Antibody swaps against a Streptosporangiales helix-turn-helix protein

An arginine near the end of a helix, with a second arginine right beside it, marks this site on a helix-turn-helix domain-containing protein from Streptosporangiales. The binder is an antibody Fv, numbered sequentially along each chain. All structures and outcomes here come from modelling, and none is measured.

Target: MSRRKENTMAIKPSPDPSSGFRLLRPEEAADRLGISRTKIYALLRRGEIRSVKIDGLRRISTTALEDYVADLERQVGAA

Starting design: VH: EVQLVESGGGLVKPGGSLRLSCAASGYTISKRAIHWVRQAPGKGLEWIGYILTQSGDTHYNEKFKTRFTISVDKAKNSAYLQMNSLRAEDTAVYYCTRTATGYSGFAYWGQGTLVTVSS VL: DIQMTQSPSSLSASVGDRVTITCRASEDIDDALAWYQQKPGKVPKLLIYDADTLQTGVPSRFSGTGSGTDYTLTISSLQPEDVATYFCQQEFSDSFTFGQGTKLEIK

Modelled complex:
Amino acid sequence: MSRRKENTMAIKPSPDPSSGFRLLRPEEAADRLGISRTKIYALLRRGEIRSVKIDGLRRISTTALEDYVADLERQVGAA
Amino acid sequence: EVQLVESGGGLVKPGGSLRLSCAASGYTISKRAIHWVRQAPGKGLEWIGYILTQSGDTHYNEKFKTRFTISVDKAKNSAYLQMNSLRAEDTAVYYCTRTATGYSGFAYWGQGTLVTVSS
Amino acid sequence: DIQMTQSPSSLSASVGDRVTITCRASEDIDDALAWYQQKPGKVPKLLIYDADTLQTGVPSRFSGTGSGTDYTLTISSLQPEDVATYFCQQEFSDSFTFGQGTKLEIK
């Protein structure tokens, strides 16, 4: 009965601005953007979203994700 | 306007080393990955590798992985290709490339720089 | 690594002909395919990306089709200025492999 909260739901915090900086898996970033897994990895390979590796695992900060969305909004507004 | 300019090509003896430069202008190099591609005289295009210019993470064609190293200097807005243990078959025009924003495909190419490996 | 095989290696055609060039990937690349044109003495030029999308400024006689492992570049009516070598490239994986090229000449 030691660990009943090993599920992944405990690591998906609510969208609370006060919770601060967070690193997302590529799949989590894709979910937030409403795009496929294939598309998020294409963006990463093109260098369009900043990312870091931690112990060989690719992660995307919430700041990097927000910056990407802001860049998209500027392009749409310019068009 | 986005421009990529390669430099540093020249004549080198077998077993020698050479560093090529890719100077980017019209954008901040850390915004997009940079690829290196080569073309031997009369031959096709051969992909060498790329660098994620923010993190410095690299990926290589296995053929070159032990002899070639890609790097970036964000302060100089430039990427580099270090080539070691050069052979005659490394004679080629070397290009740096990148994609357009939001789209696949190498939309931007430099003019290329020629490397000749000969005794 | 994903291998890309083009066919034919070379061809000759007359002005006005419909020309097709094929590219086969060793595995499914999910439309992550680009086509390039390289005229003699020039740098490569992107024609088509994402298998079927024309790059800005490319004449509408060029088109791309295909899916999965099999892709085709078509020139609907060959023009004299289309003399070039054409390359396909996959961008699905971290290896970004080119096909070996197809040399197109005018008879």
């Amino acid at each position: 009965m030691s660990r009943r909260k090993e599920n992944t739901m405990a690591i998906k915090p609510s969208p609370d601005p006060s919770s601060g900086f967070r690193l997302l898996r590529p799949e989590e970033a894709a979910d937030r953007l409403g795009i496929s897994r294939t598309k998020i990895y294409a963006l990463l390979r093109r260098g369009e979203i900043r990312s870091v590796k931690i112990d060989g695992l690719r992660r995307i900060s919430t700041t990097a994700l927000e910056d990407y969305v802001a860049d998209l909004e500027r392009q749409v507004g310019a068009a | 306007e986005v421009q990529l300019v390669e430099s540093g090509g020249g004549l080198v003896k077998p077993g020698g080393s050479l560093r090529l430069s890719c100077a980017a202008s019209g954008y901040t190099i850390s915004k997009r990955a940079i690829h290196w591609v080569r073309q031997a005289p009369g031959k096709g295009l051969e992909w060498i590798g790329y660098i994620l210019t923010q993190s410095g993470d690299t990926h290589y064609n296995e053929k070159f992985k032990t002899r070639f190293t890609i790097s970036v200097d964000k302060a100089k807005n430039s990427a580099y290709l270090q080539m070691n243990s050069l052979r005659a078959e490394d004679t080629a025009v070397y290009y740096c490339t990148r994609t357009a924003t939001g789209y696949s495909g190498f939309a931007y190419w430099g003019q290329g720089t020629l490397v000749t490996v000969s005794s | 690594d994903i291998q890309m095989t083009q066919s034919p290696s070379s061809l000759s055609a007359s002005v006005g002909d419909r020309v097709t060039i094929t590219c086969r990937a060793s595995e499914d690349i999910d439309d992550a395919l680009a086509w390039y044109q390289q005229k003699p003495g020039k740098v490569p030029k992107l024609l088509i990306y994402d298998a079927d999308t024309l790059q800005t400024g490319v004449p509408s006689r060029f088109s791309g089709t295909g899916s999965g492992t099999d892709y085709t570049l078509t020139i609907s009516s060959l023009q004299p200025e289309d003399v070039a070598t054409y390359f396909c490239q996959q961008e699905f994986s971290d290896s970004f492999t080119f096909g070996q090229g197809t040399k197109l000449e005018i008879k």

At the start, target Arg45 lies against heavy-chain Leu52 and light-chain Phe96 and forms a salt bridge with light-chain Asp94. Its neighbor Arg46 meets heavy-chain Ala33 and Thr99. Each trial is compared with the baseline, the best design so far, which is initially this one.

Trial 1. Heavy-chain Ala33 to Met replaces a residue that touches and backbone-bonds to target Arg46; heavy-chain Gln54 to His replaces one resting on target Arg50. Predicted affinity falls sharply. No reliable pose emerges, though crowding by methionine so near the target backbone is plausible.

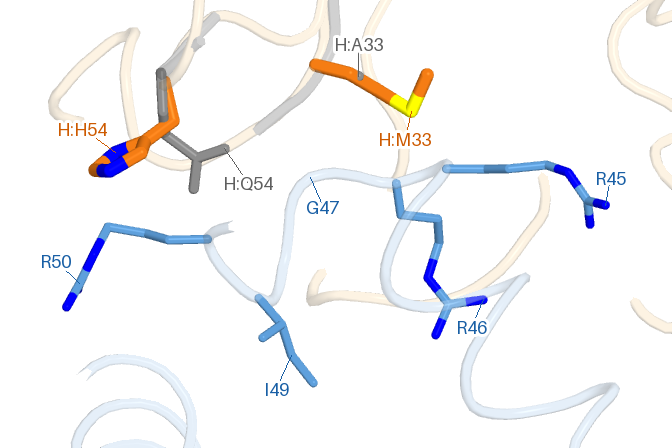
Heavy-chain Ala33 to Met and Gln54 to His, overlaid on the earlier pose near target Arg46 and Arg50, with old side chains gray, new ones orange and target residues blue. In every panel, a dashed line is a polar contact in that particular model; a bond that most other predictions lack is treated as absent in the text.

Trial 2. The swaps are heavy-chain Ser55 to Asn and light-chain Asp30 to Ser, at positions grazing target Ser51 and Thr38, respectively. The variant ranks far lower. It cannot be placed with confidence, and such faint original contacts do not explain why.

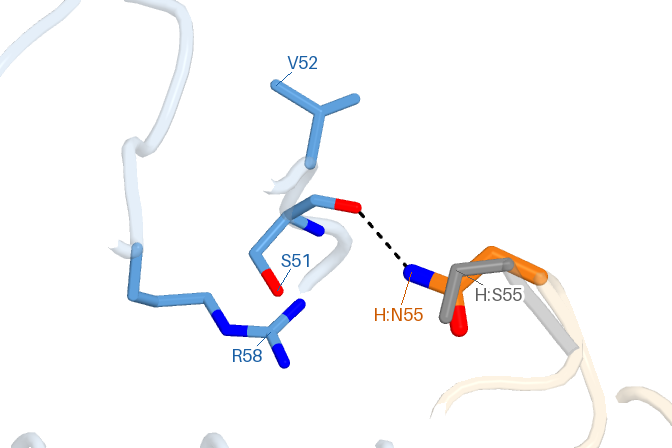
Heavy-chain Ser55 to Asn, with target Ser51, Val52 and Arg58.

Trial 3. Heavy-chain Arg32 to Asp and Thr101 to Val alter a residue lying against target Glu48 and one brushing Glu48 and Gln75. Predicted affinity is essentially unchanged, and the baseline stays. Asp32 backbone-bonds to target Gly47, while Val101 remains peripheral. Heavy-chain Ser104 bonds to target Arg46, and heavy-chain Lys31 pairs with target Asp71 but approaches the like-charged Arg50, so gains and costs may cancel.

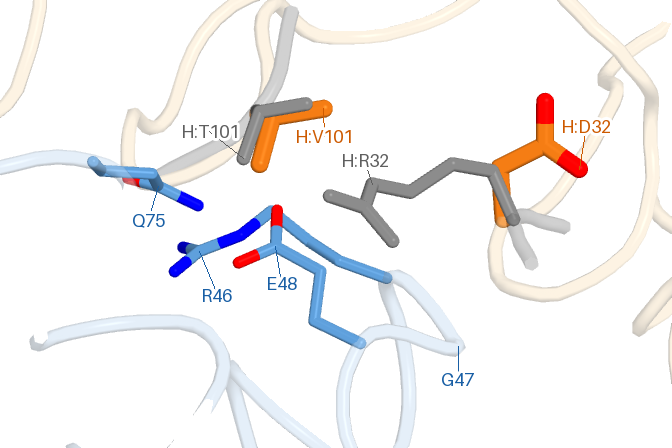
Heavy-chain Arg32 to Asp and Thr101 to Val, with target Gly47, Glu48 and Gln75.

Trial 4. Heavy-chain Tyr103 to Asp and Ser104 to Trp change two CDR-H3 residues that skim target Arg46, the tyrosine also reaching Glu48. The calculation strongly disfavors the pair. No dependable pose results; tryptophan may be too bulky here, or aspartate may repel Glu48.

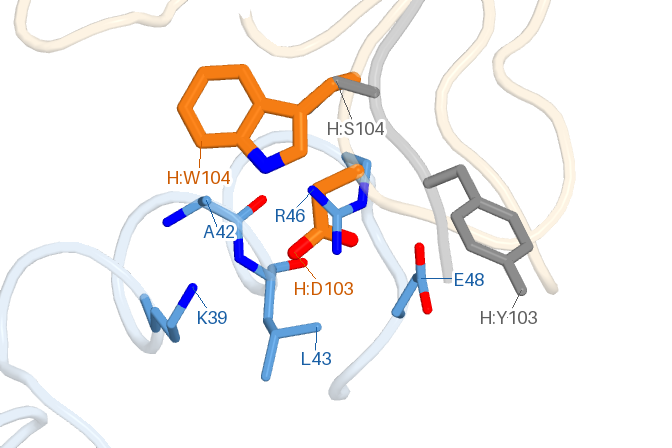
Heavy-chain Tyr103 to Asp and Ser104 to Trp, overlaid on the earlier pose near target Arg46 and Glu48.

Trial 5. Heavy-chain Ala33 to Ser adds a hydroxyl against target Arg46, and heavy-chain Tyr103 to Lys replaces the ring skimming Arg46 and Glu48. This variant is predicted to bind far better and becomes the baseline. Ser33 keeps alanine's contacts and adds hydrogen bonds to the backbone of target Arg45 and Gly47. Lys103 makes a backbone hydrogen bond with Arg46, heavy-chain Ser104 also bonds to Arg46, and heavy-chain Tyr50 settles against Arg45. A small hydroxyl seems suited to the exposed backbone at this helix end, although the swaps share the credit.

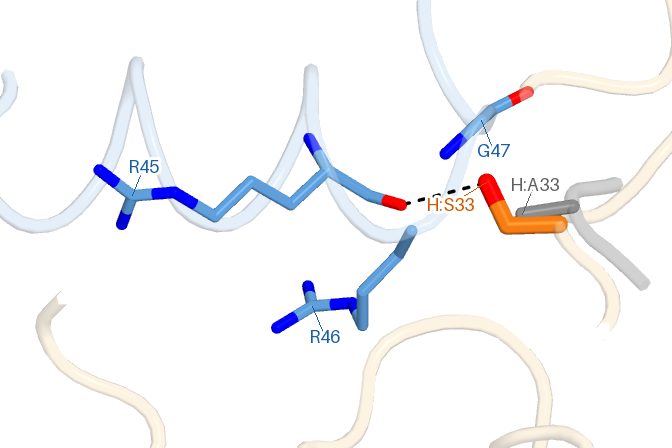
Heavy-chain Ala33 to Ser, with target Arg45, Arg46 and Gly47.

Trial 6. Heavy-chain Gln54 to Tyr puts a ring where glutamine rests on target Arg50, and heavy-chain Ser104 to Gly removes a side chain bonded to target Arg46. The design ranks higher, and both swaps carry forward. Tyr54 still lies on Arg50 and also hydrogen-bonds to target Ser51, at both side chain and backbone. Anchoring to this strand probably outweighs the bond lost with Gly104, which only grazes Arg46.

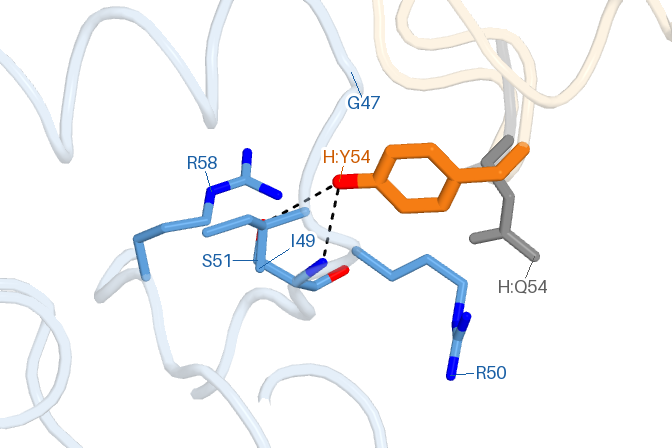
Heavy-chain Gln54 to Tyr, with target Arg50 and Ser51.

Trial 7. Heavy-chain Tyr50 to Glu and Thr101 to Arg place opposite charges near target side chains: the tyrosine lies against Arg45, and the threonine brushes Glu48 and Gln75. The change is computed to be highly unfavorable. The model finds no convincing pose, perhaps because charge pairing cannot replace the ring's packing.

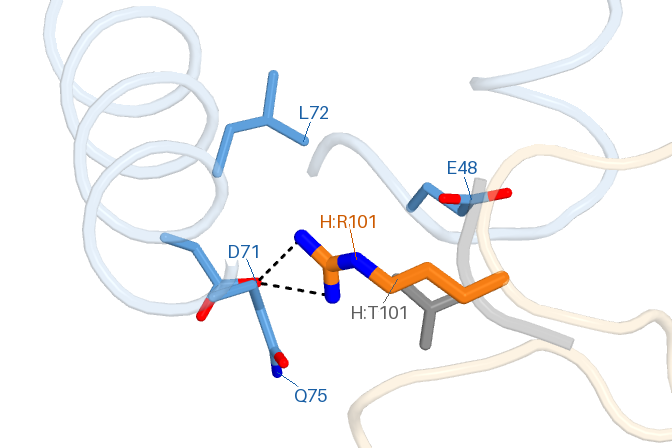
Heavy-chain Thr101 to Arg, with target Glu48, Asp71 and Gln75.

Trial 8. Heavy-chain Ser33 to Gly and Tyr50 to Gly strip the side chains that meet target Arg45 through Gly47 and Arg45, respectively. Predicted affinity drops steeply. The pose becomes uncertain, plausibly because a hydroxyl and a packing surface vanish together while the backbone gains flexibility.

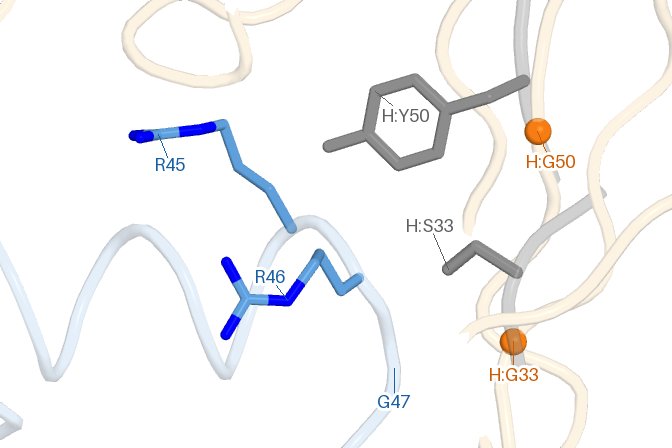
Heavy-chain Ser33 to Gly and Tyr50 to Gly, with target Arg45, Arg46 and Gly47.

Trial 9. Heavy-chain Lys31 to Tyr changes a residue loosely touching target Arg46, Gly47 and Glu48; heavy-chain Lys103 to Asp changes one with a backbone bond to Arg46. The variant is predicted to bind worse. Tyr31 stays marginal and Asp103 keeps the bond, so contacts explain little. Losing two positive charges near Glu48 may matter.

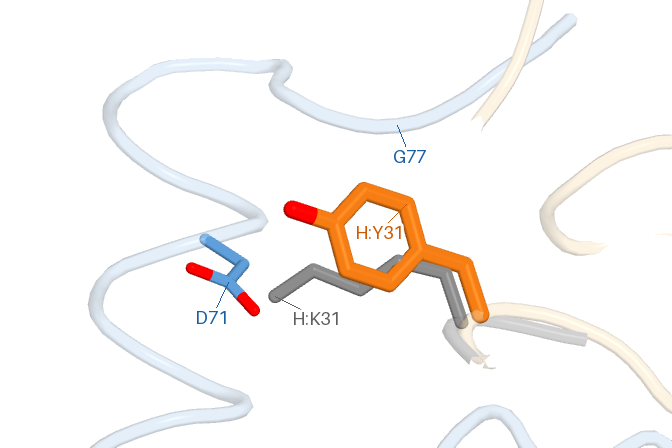
Heavy-chain Lys31 to Tyr, with target Asp71 and Gly77.

Trial 10. Heavy-chain Tyr54 to Gln and Lys103 to Tyr restore starting residues at positions now bonded to target Ser51 and Arg46, respectively. The result ranks much lower. Gln54 retains only the contact with target Arg50, and Tyr103 merely skims Arg46 and Glu48. The missing hydrogen bonds are a likely cause, and Ser33 and Gly104 evidently cannot sustain the earlier gains alone.

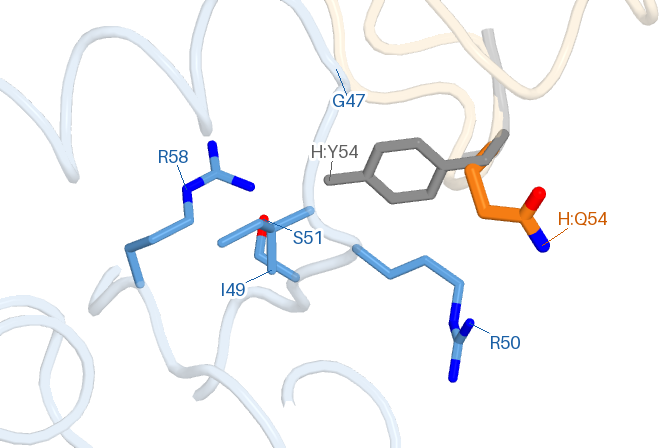
Heavy-chain Tyr54 to Gln, with target Arg50 and Ser51.

Trial 11. Heavy-chain Arg32 to Glu reverses a charge now salt-bridged to target Glu48, and heavy-chain Leu52 to Gln makes a contact with target Arg45 polar. The pair is heavily disfavored by the calculation. No trustworthy pose is found. Repulsion is possible, but Asp32 was tolerated in trial 3, so losing leucine's nonpolar surface may matter more.

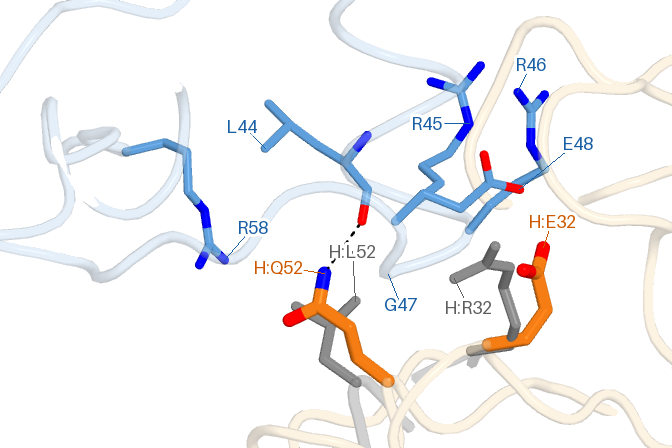
Heavy-chain Leu52 to Gln and Arg32 to Glu, with target Arg45 and Glu48.

Trial 12. Heavy-chain Thr99 to Glu and Lys103 to Glu put acids at two positions contacting target Arg46, by packing and by a backbone bond. Predicted affinity falls a long way. Both contacts persist, but neither acid forms a salt bridge. Heavy-chain Tyr54 gains contact with target Gly47, while heavy-chain Ser33 loses its bond there and heavy-chain Arg32 loses target Glu48. The acids may unsettle this neighboring network.

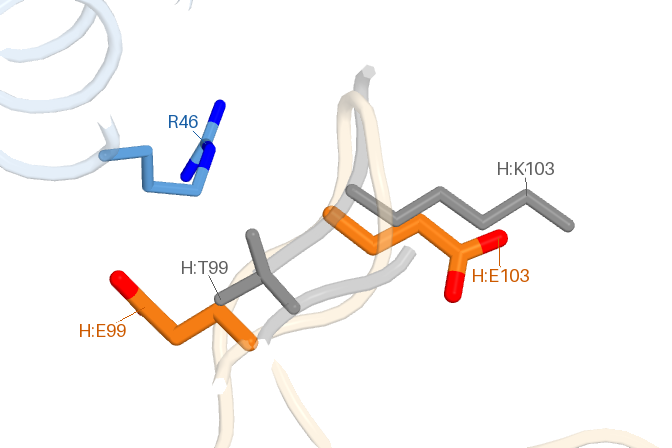
Heavy-chain Lys103 to Glu and Thr99 to Glu, with target Arg46.

Trial 13. Heavy-chain Tyr54 to Lys replaces the ring engaging target Arg50 and Ser51, and light-chain Ser93 to Thr enlarges a residue at the fringe of target Arg45. The variant ranks lower. Thr93 remains peripheral, while Lys54 touches Arg50 without bonding to Ser51. Those lost bonds and the adjacent positive charges are the likely costs.

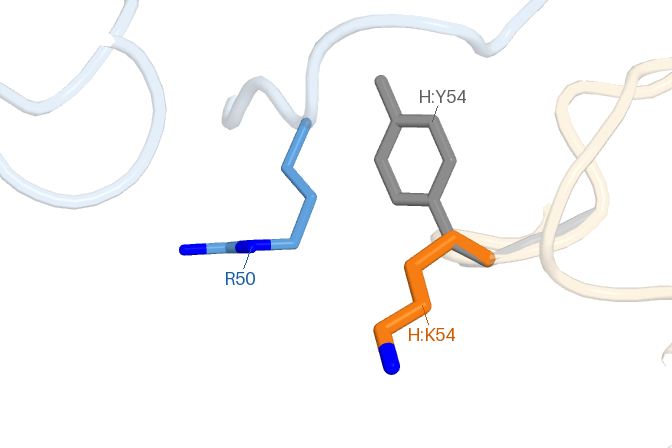
Heavy-chain Tyr54 to Lys beside target Arg50, with the old binder overlaid on the new pose.

Trial 14. Heavy-chain Thr99 to Ser trims a residue against target Arg46; light-chain Phe92 to Arg replaces one that rests on target Thr38 and makes a backbone bond with Arg45. The calculation is about neutral, so neither swap is kept. Ser99 still meets Arg46, and Arg92 keeps the backbone bond while hydrogen-bonding to Thr38. That new bond may offset the one heavy-chain Lys103 loses with Arg46.

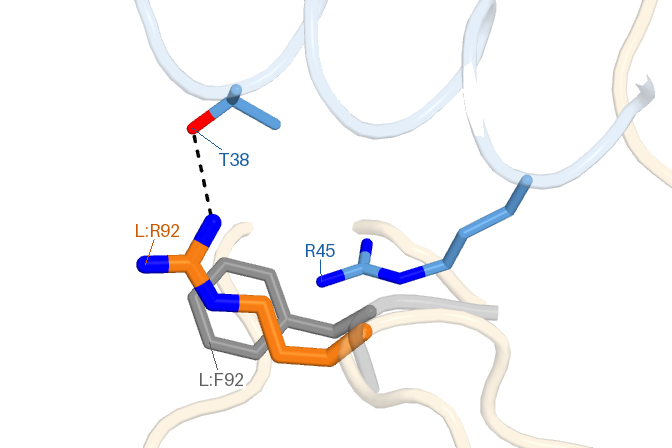
Light-chain Phe92 to Arg, with target Thr38 and Arg45.

Trial 15. Heavy-chain Tyr54 to Lys, at target Arg50 and Ser51, now accompanies light-chain Phe96 to Asn, at a ring lying against target Arg45. The design is predicted to bind worse. Lys54 again misses Ser51, and Asn96 makes no lasting contact. Light-chain Glu91 gains a backbone bond with Arg45, but light-chain Asp94 loses its salt bridge, suggesting that the ring helps position the arginine.

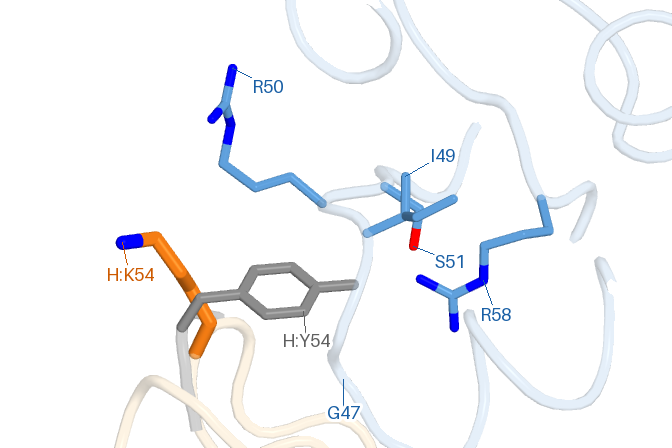
Heavy-chain Tyr54 to Lys, with target Arg50, Ser51 and Arg58.

Trial 16. Heavy-chain Asp57 to Glu lengthens an acid paired with target Arg58, and light-chain Ala32 to Glu adds one where there is no stable contact. The change is computed to be favorable and sets the baseline. Glu57 reaches both target Lys53 and Arg58. Glu32 lies against target Thr38 and pairs with Lys39, which also gains a salt bridge from light-chain Asp50. Long acids appear to suit these outlying positive charges, though neither swap is tested alone.

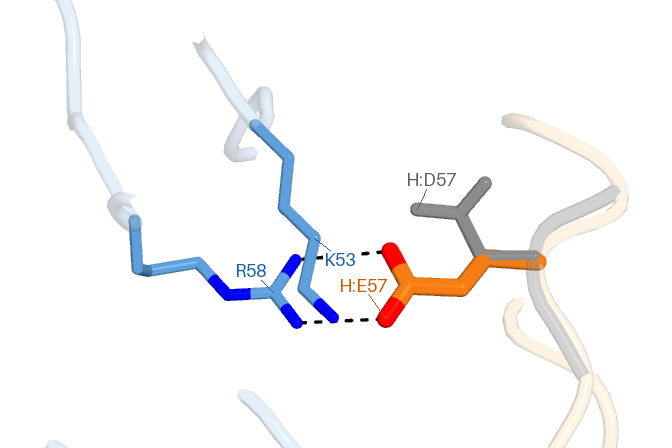
Heavy-chain Asp57 to Glu, with target Lys53 and Arg58.

Trial 17. Heavy-chain Tyr54 to Asp puts a short acid in place of the ring at target Arg50 and Ser51, while light-chain Ser93 to Met extends a residue grazing target Arg45. Predicted affinity falls markedly. Asp54 hardly reaches Arg50 and loses Ser51. Met93 meets target Tyr41 and makes a backbone bond with Arg45, which trades its bonds to light-chain Phe92 and Asp94 for light-chain Glu32 and Glu91. Either the lost strand anchor or this rearrangement could be responsible.

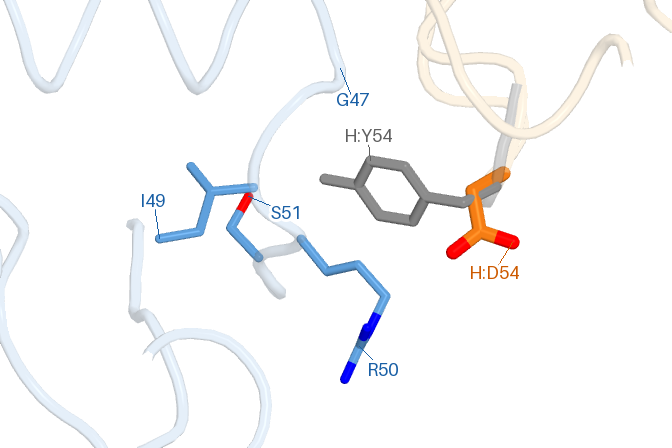
Heavy-chain Tyr54 to Asp, with target Arg50 and Ser51.

Trial 18. Heavy-chain Arg32 to Asn removes the charge paired with target Glu48, and heavy-chain Thr99 to Tyr enlarges a residue against target Arg46. The calculation disfavors the variant. Asn32 only brushes Arg46 and Glu48, while Tyr99 keeps its contact. Heavy-chain Ser33 loses target Gly47 and heavy-chain Glu57 loses target Lys53, which suggests a small shift across the interface.

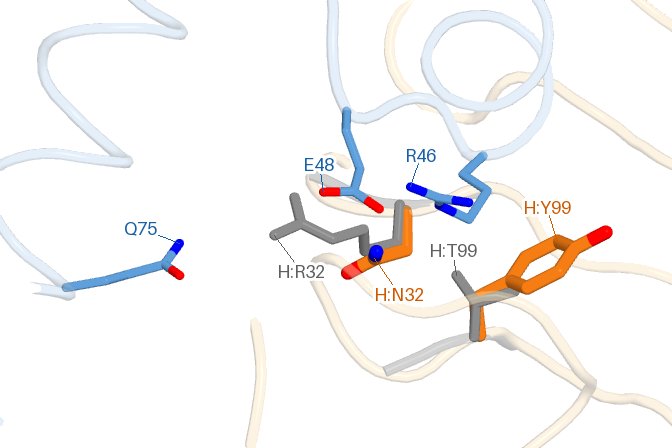
Heavy-chain Arg32 to Asn and Thr99 to Tyr, with target Arg46, Glu48 and Gln75.

The best design is that of trial 16, which ranks far higher than the start and has a confidently modelled interface. It carries heavy-chain Ser33, Tyr54, Glu57, Lys103 and Gly104, plus light-chain Glu32.

Final design: VH: EVQLVESGGGLVKPGGSLRLSCAASGYTISKRSIHWVRQAPGKGLEWIGYILTYSGETHYNEKFKTRFTISVDKAKNSAYLQMNSLRAEDTAVYYCTRTATGKGGFAYWGQGTLVTVSS VL: DIQMTQSPSSLSASVGDRVTITCRASEDIDDELAWYQQKPGKVPKLLIYDADTLQTGVPSRFSGTGSGTDYTLTISSLQPEDVATYFCQQEFSDSFTFGQGTKLEIK

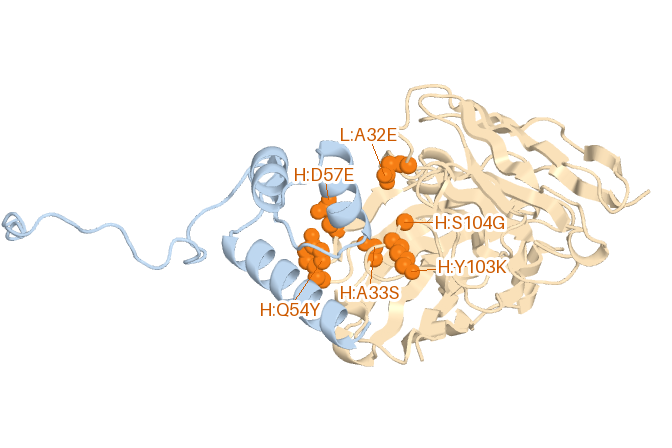
The final complex, with the target pale blue, the binder pale orange and side chains that differ from the start as orange spheres.

The predictions favor a binder centered on target Arg45 and Arg46, although paired swaps leave individual contributions uncertain. Arg45 suits a nonpolar surround of heavy-chain Tyr50 and Leu52 and light-chain Phe96, with light-chain Asp94 supplying a countercharge. Arg46 and the adjacent backbone suit small hydroxyl residues at heavy-chain 33 and 99, with lysine at 103. Target Arg50 and Ser51 favor tyrosine at heavy-chain 54, which both packs and hydrogen-bonds. Farther out, the calculation favors matched charges: heavy-chain Arg32 for target Glu48, heavy-chain Glu57 for target Lys53 and Arg58, and light-chain Glu32 and Asp50 for target Lys39.

The changes to avoid, as predicted, are added bulk at heavy-chain 33, 99 or 104, acids at heavy-chain 99 or 103, and loss of Tyr54 or the nonpolar surfaces around target Arg45. Although the site is rich in arginine, acids appear helpful only where they reach a partner without displacing close packing.